# Fitting a nanobody to a DsrE family protein

A surface that mixes charges, exposed backbone and small hydrophobic patches poses a chemical problem: a binder must cover the nonpolar groups while replacing the water it strips from the polar ones. This site on a bacterial DsrE family protein presented that mixture across helices, strands and loops.

Target sequence: MKTTAVIISQSPLKTLRVAEALRMSVGLTLCDDAVRIVFVDDGVYTLLHTEPARVGMPEYSRHVRTLKDLGHAIYAERESLEERGLERISFKPEIVSRAEVIRLLLDSDAVIRY

Starting nanobody: QVQLQESGGGTVQPGGSLKLSCSAAPEISSSIKAMGWFRQAPGQEREFVAGIDRYVSGAYYADSVKGRFTISRDNAMNAVYLQMNSVKAEDTAVYYCAAALRYPNYLRAEWYDYWGQGTQVTVSS

Modelled complex:
């Protein structure tokens, strides 16, 4: 059993890597690992509230919900949210400082960055 | 050795409230990354109730207790609390405090390194 930190630093609007990272994270739960998803920098845009009238829920939103429901933690870096003026976000992530993100990474058995 | 000690258990009427407390021994409190509550009714498997991280105020709850129970902690992780409101007969169980030295999957008991001895909560008319 290992704790893996998955860092999401890029906007879902600019890359398919966000969806891939979240899908891989769901796969890690099949190995009895604990997963910590950490949104930093432009990755925090993944957390934006989307309009209900959009065509289907984005696949990554379903993956985020699934990880929370399975007992895994979702974090957002406070400084990244503040720097981008993001106040209304979805998924109710735990808001943590940049210093706490570093502690989460140092205390994890593995770190994967996207 | 007792590293976690629960208190506050007892008998409560349906719809009533009860607050459980758990204290961590000083020798482990600085190393705790998360704490949680589990419960076990007679003939049942131990099940997750609520969990909380050391460094963030967010909390995780089993679906069966969402909106009725609130977990909280002191800043030093010397203690964790479970406020039980709107209790039901199904909440009758022994409640166990647990502490993890790693960031856990909150639902899974094997992630927790220390366990209290349990405190009985009985919901009866």

All structures and binding effects here were computed, and none was tested by experiment. Numbering runs sequentially along each chain rather than by an antibody scheme, and residues belong to the nanobody unless labeled as the target's. Each mutant was compared with the template, meaning the best design up to that point.

## The CDR3 loop and its CDR2 flank

Pro104Ser + Glu110Leu, both in CDR3, greatly underperformed the starting template in silico. Pro104 had made a backbone hydrogen bond to target Arg36, and Glu110 had rested against target Met1. The mutant could not be placed reliably. Losing the proline ring may have loosened the loop, although neither mutation was tried alone.

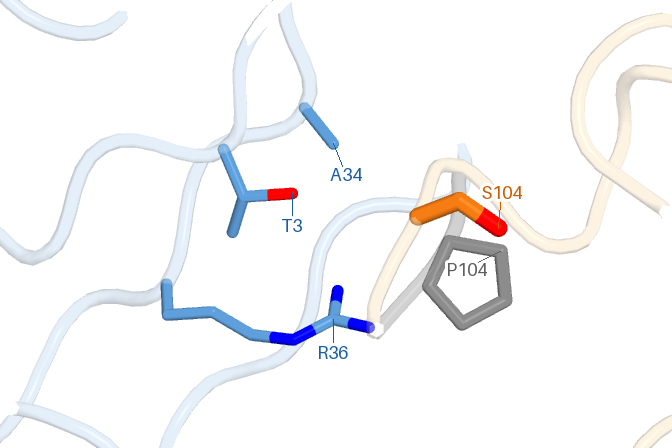
Pro104Ser is overlaid on the template's pose near target Thr3, Ala34 and Arg36, with the old side chain gray, the new one orange and target residues blue. The close-ups each come from a single predicted structure, whose polar contacts are dashed; the text goes by what most predictions agree on, which may be fewer bonds.

Ala59Arg, in CDR2, outperformed the template in silico by a wide margin and was carried forward. Alanine and arginine alike only grazed target Glu94. Nearby, Val56 moved from target Val96 onto target Glu100 and Leu104. The benefit may have come from resettling the loop, since the contacts of position 59 did not explain it.

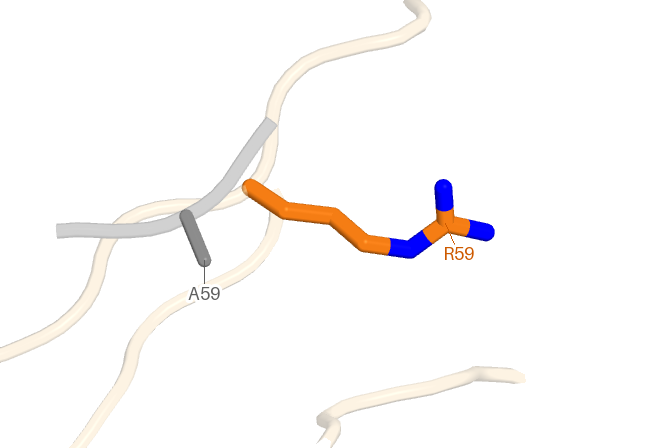
Ala59Arg is shown with no target residue close enough to draw.

The CDR3 pair Tyr103Leu + Asn105Phe underperformed heavily in silico. Tyr103 had formed a backbone hydrogen bond to target Thr3 and lain against target Arg36, Leu104 and Asp107. Asn105 had nestled against target Gly71 and His72, hydrogen bonding to that histidine and to the backbone of target Leu70. No dependable pose emerged. A phenylalanine side chain cannot make those bonds, but this pair alone could not assign the blame.

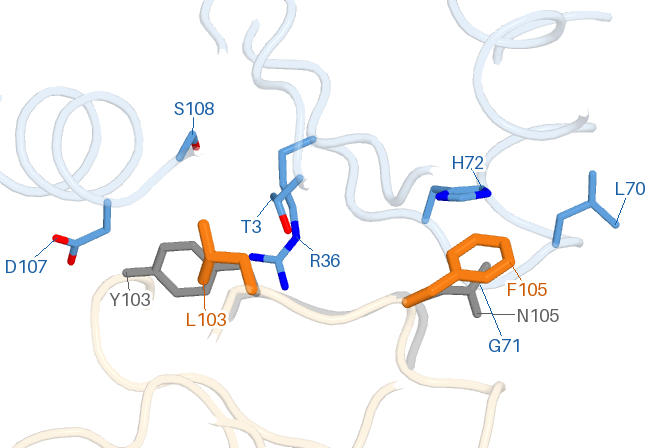
Tyr103Leu + Asn105Phe is overlaid on the template's pose among target Thr3, Arg36, Leu70, His72 and Asp107.

With Arg59Ile + Leu107Trp, spanning CDR2 and CDR3, the nanobody greatly underperformed in silico. Leu107 had covered target Leu70 and Gly71, whereas Arg59 had hardly reached the target. The mutant's placement was uncertain. The bulky indole may have fitted poorly, or removing the arginine may have undone its earlier benefit.

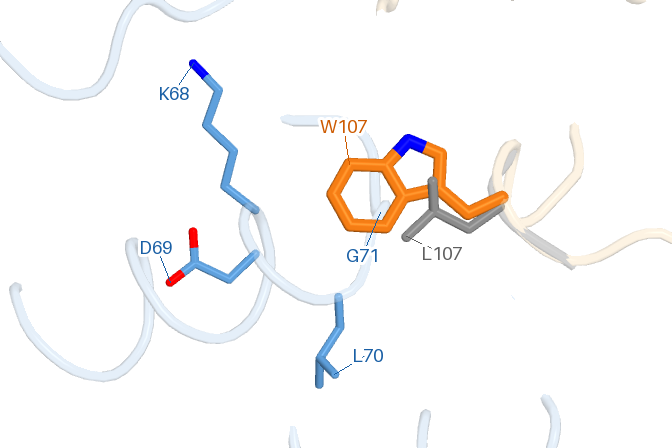
Leu107Trp is shown beside target Lys68, Asp69, Leu70 and Gly71.

Tyr103Glu alone was enough to underperform severely in silico. The tyrosine's packing against target Arg36, Leu104 and Asp107 gave way to no well-defined complex. Although glutamate might have paired with the arginine, burying a negative charge beside a leucine and an aspartate probably cost more than it returned.

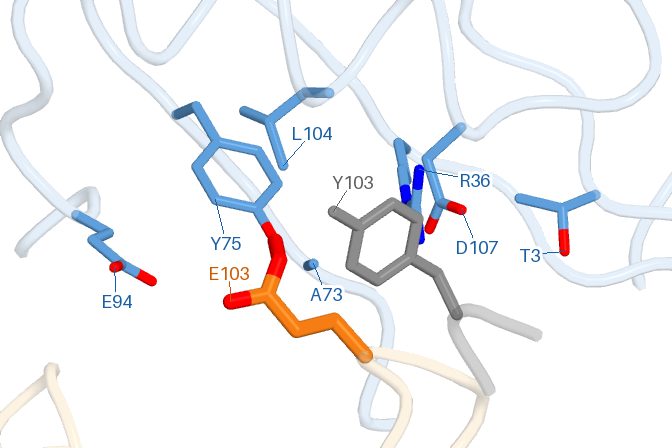
Tyr103Glu appears with target Thr3, Arg36, Tyr75, Leu104 and Asp107.

Asn105Tyr also underperformed the template in silico by a large margin. The compact amide had bonded to target His72 and the backbone of target Leu70, and its replacement left no trustworthy pose. Tyrosine can form hydrogen bonds, but its hydroxyl likely sat too far out to reproduce these.

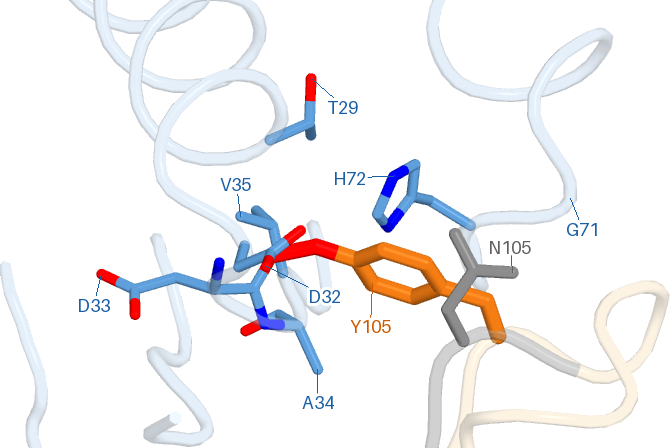
Asn105Tyr is drawn with target Asp32, Ala34, Gly71 and His72.

## CDR2 and CDR3 across the target's strands and loops

Ser57Met + Gly58Ser + Tyr60Trp + Leu107Phe, three CDR2 mutations and one in CDR3, strongly underperformed in silico. Met57 lost the serine's hydrogen bonds to target Glu100. Trp60 stayed against target Ala73 but gave up packing on target Glu94 and a hydrogen bond to target Tyr75. Ser58 moved onto target Glu94, and Phe107 kept the leucine's partners. Elsewhere, Lys33 gained a salt bridge to target Asp107, while Asp53 and Pro104 lost their bonds to target Arg36. The missing polar contacts plausibly outweighed the gains, though no single mutation was isolated.

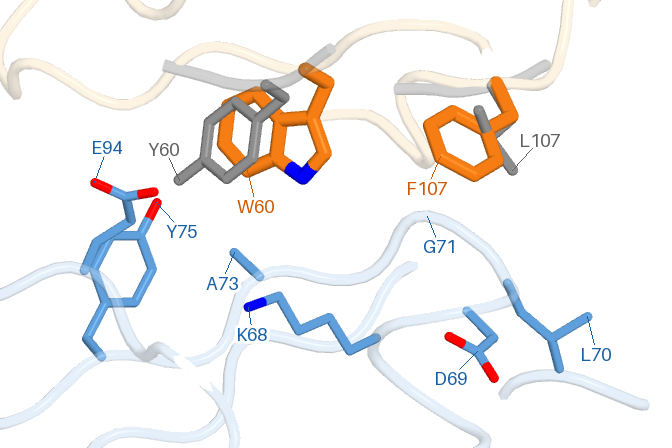
Tyr60Trp and Leu107Phe are shown with target Leu70, Gly71, Ala73, Tyr75 and Glu94.

In silico, the CDR3 mutant Asn105Ala greatly underperformed the template. A methyl group could not replace the amide's bonds to target Leu70 and His72, and the binding mode became uncertain. Because a small residue fared poorly just as a large one had, crowding alone seemed an insufficient explanation, and the amide itself probably mattered.

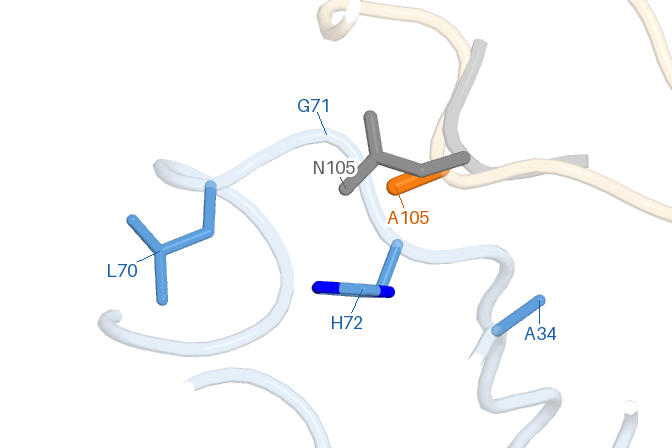
Asn105Ala is shown near target Ala34, Leu70, Gly71 and His72.

Gly58Asn + Arg102Pro, in CDR2 and CDR3 respectively, underperformed severely in silico. Gly58 had only brushed target Glu94, while Arg102 had hydrogen bonded to the backbone of target Met1. The mutant had no reliable placement. Proline lacks hydrogen bond donors and restricts the backbone, but replacing the glycine could also have been responsible.

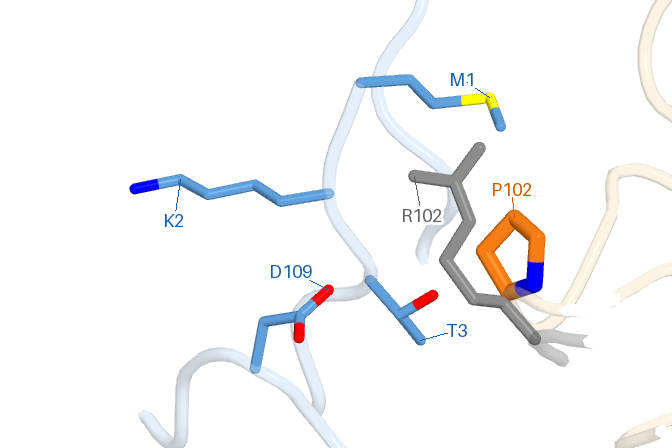
Arg102Pro appears beside target Met1, Lys2, Thr3 and Asp109.

The mutant Tyr55Met + Asn105Tyr likewise underperformed heavily in silico. Tyr55, in CDR2, had leaned on target Arg103, and Asn105 had bonded to target Leu70 and His72. No convincing complex remained. Since Asn105Tyr had been very damaging alone, little could be learned about the methionine.

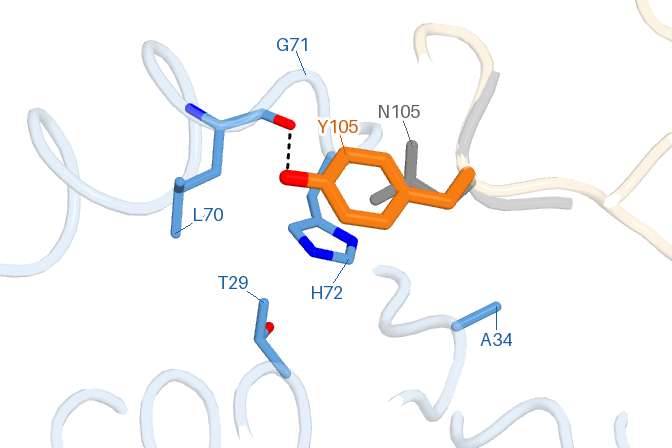
Asn105Tyr is shown among target Thr29, Ala34, Leu70, Gly71 and His72.

On its own, Gly58Gln in CDR2 greatly underperformed in silico. The glycine's faint contact with target Glu94 did not explain why the mutant lacked a dependable pose. Glycine takes little room and permits unusual backbone angles, and the loop may have relied on either property.

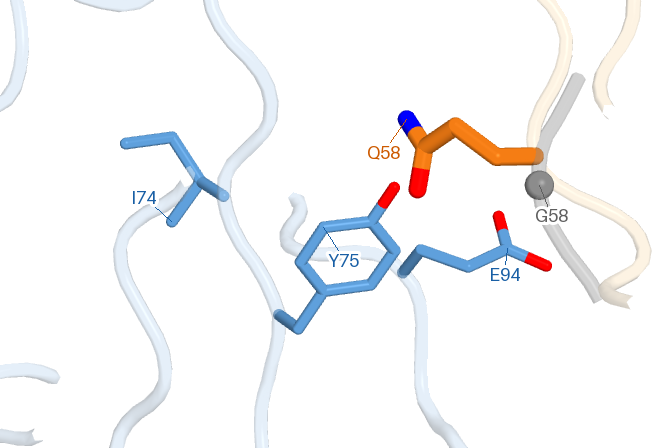
Gly58Gln is drawn near target Ile74, Tyr75 and Glu94.

Asp53Glu + Arg102Lys + Tyr103Leu + Leu107Ile outperformed the template in silico, and all four mutations were kept. In CDR2, Glu53 preserved the salt bridge to target Arg36 and the hydrogen bond to target Tyr75. In CDR3, Lys102 retained the bond to the backbone of target Met1 and added a salt bridge to target Asp109. Leu103 kept its backbone bond to target Thr3 and its contact with target Asp107, trading target Arg36 and Leu104 for packing on that threonine. Ile107 still covered target Leu70 and Gly71.

Elsewhere, Val56 picked up target Tyr75 and Val96, and Asn105 let go of target His72. The new salt bridge may have helped, but the credit belonged to the set. Leucine's acceptance here suggested that Asn105Phe had been the main liability in the earlier pair.

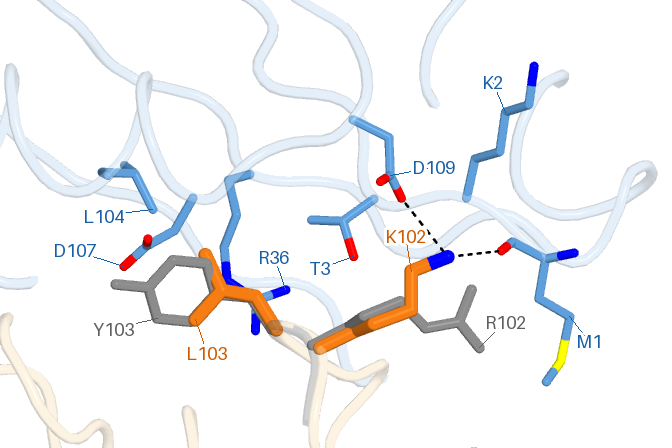
Tyr103Leu and Arg102Lys are shown with target Met1, Thr3, Arg36, Asp107 and Asp109.

## Along the target's helices

The adjacent CDR2 mutations Arg54Trp + Tyr55Trp outperformed the template in silico and became part of it. Position 54 had no consistent target contact before or after, and Trp55 lay against target Arg103 as the tyrosine had. Val56 shifted from target Tyr75 and Val96 to that arginine, and Asn105 regained its packing and hydrogen bond with target His72. An indole offers an arginine a broad, electron-rich face, which may have helped, although an indirect effect of Trp54 remained possible.

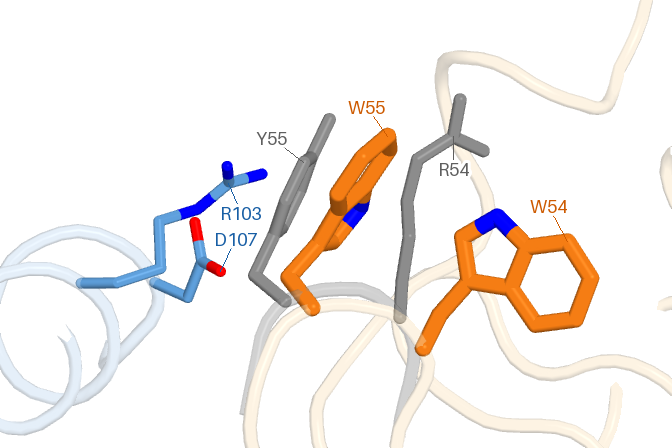
Arg54Trp + Tyr55Trp is shown near target Arg103 and Asp107.

Ser57Thr + Asp113Asn roughly matched the template in silico and was not adopted. Threonine, which also bears a hydroxyl, preserved the serine's hydrogen bonds to target Glu100. Position 113 in CDR3 had no lasting contact in either form. A salt bridge from Lys33 to target Asp107 and a backbone hydrogen bond from Arg59 to target Glu94 appeared without a net predicted benefit.

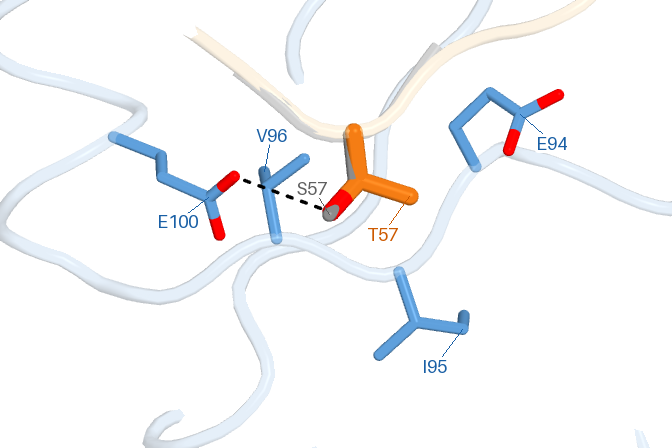
Ser57Thr appears with target Glu94, Ile95, Val96 and Glu100.

In CDR1, Lys33Leu underperformed by a wide margin in silico. The lysine had rested against target Asp107, close to the like charge of target Arg103. Leucine removed that potential repulsion, yet the mutant could not be positioned reliably. A positive group near the aspartate was apparently worth its cost.

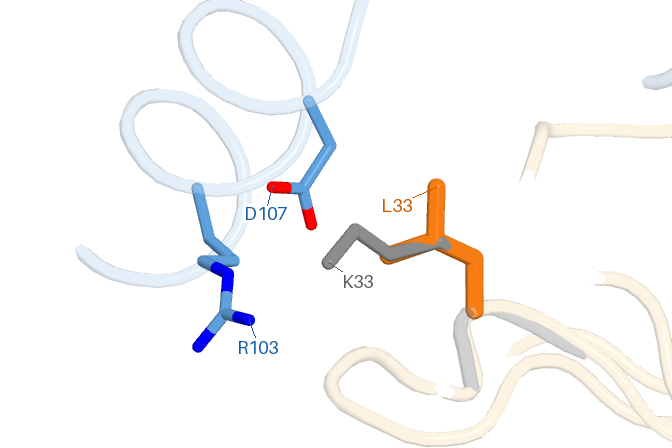
Lys33Leu is overlaid on the template's pose beside target Arg103 and Asp107.

Tried alone, Asp113Asn performed about level with the template in silico, which therefore stayed unchanged. Neither side chain steadily engaged the target, although the salt bridge from Lys33 to target Asp107 appeared again. This result implied that Ser57Thr had also been nearly neutral.

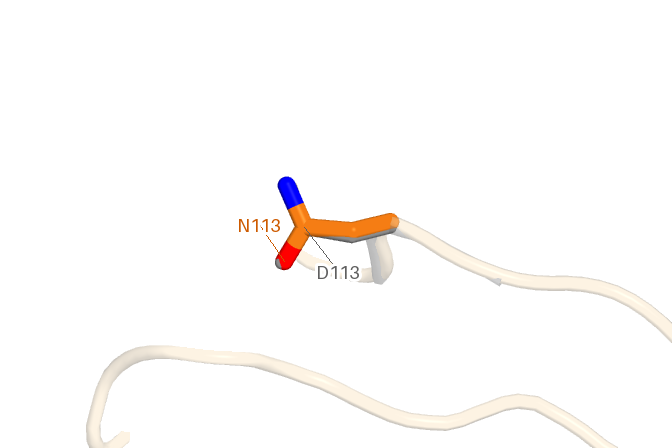
Asp113Asn is shown with no target residue within drawing range.

Val56Pro, in CDR2, strongly underperformed in silico. Valine had sat against the target's helical residues Glu100, Arg103 and Leu104, whereas proline lay on the target's strand residues Tyr75 and Val96. Ser57 lost its backbone hydrogen bond to target Glu100. Trp55 gained packing on that glutamate, and Lys33 exchanged packing for a salt bridge with target Asp107, but these changes did not compensate. The rigid ring probably reshaped the loop.

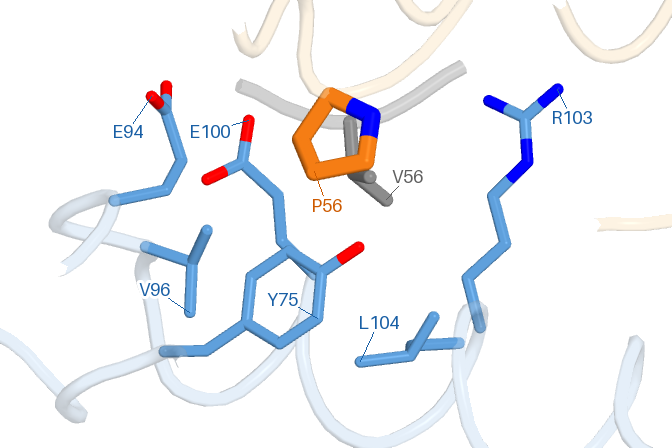
Val56Pro is drawn among target Tyr75, Val96, Glu100, Arg103 and Leu104.

The CDR3 mutant Asn105Thr + Ile107Tyr greatly underperformed in silico. Thr105 made only glancing contacts and none of the asparagine's hydrogen bonds. Tyr107 kept the packing on target Leu70 and Gly71 and bonded to that leucine's backbone, while Tyr60 slipped from target Lys68 and Gly71 to target Ala73. Threonine may have been too short to replace the amide, though the two mutations were not separated.

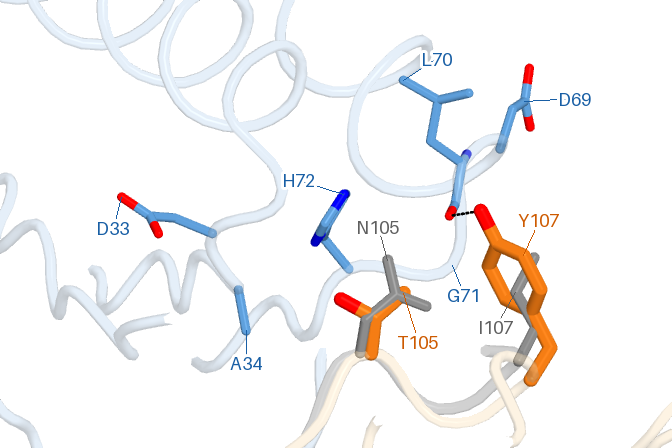
Asn105Thr + Ile107Tyr is shown with target Asp33, Ala34, Leu70, Gly71 and His72.

## The whole interface

The best design carried Asp53Glu + Arg54Trp + Tyr55Trp + Ala59Arg + Arg102Lys + Tyr103Leu + Leu107Ile, and it far outperformed the starting nanobody in silico, with a confidently predicted interface.

Final sequence: QVQLQESGGGTVQPGGSLKLSCSAAPEISSSIKAMGWFRQAPGQEREFVAGIEWWVSGRYYADSVKGRFTISRDNAMNAVYLQMNSVKAEDTAVYYCAAALKLPNYIRAEWYDYWGQGTQVTVSS

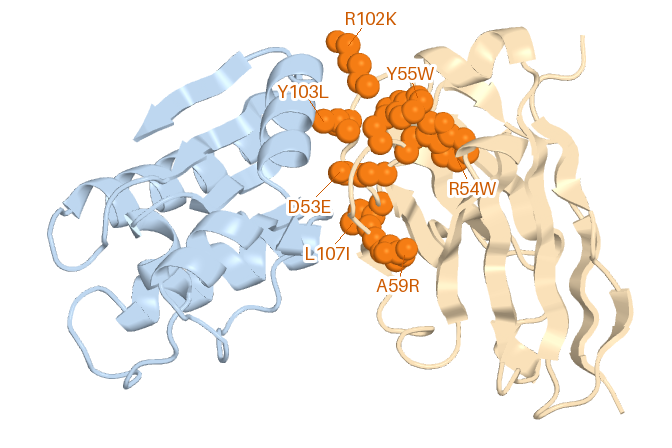
The final complex shows the target in pale blue and the nanobody in pale orange, with side chains that differ from the start as orange spheres.

The predictions favored a CDR3 rich in backbone hydrogen bonds, linking Leu103 to target Thr3, Pro104 to target Arg36 and Tyr106 to target Gly71. The clearest side-chain preference was asparagine at 105, bonding to target Leu70 and His72. Around it, the models favored a positive residue at 102 near target Asp109, leucine or tyrosine at 103, and a branched aliphatic residue at 107. Arg108 paired with target Asp32 and Trp111 covered the target's N-terminus, though neither was varied.

In the other loops, the predictions favored lysine at 33 beside target Asp107, an acid at 53 for target Arg36, an aromatic ring at 55 for target Arg103, valine at 56 against the helix, and a small hydroxyl residue at 57 for target Glu100. Tyr60 lay against target Lys68, and Arg59 seemed to help indirectly. The changes most clearly disfavored were an acid at 103, proline at 56, leucine at 33, and the tested replacements of Gly58 and Asn105.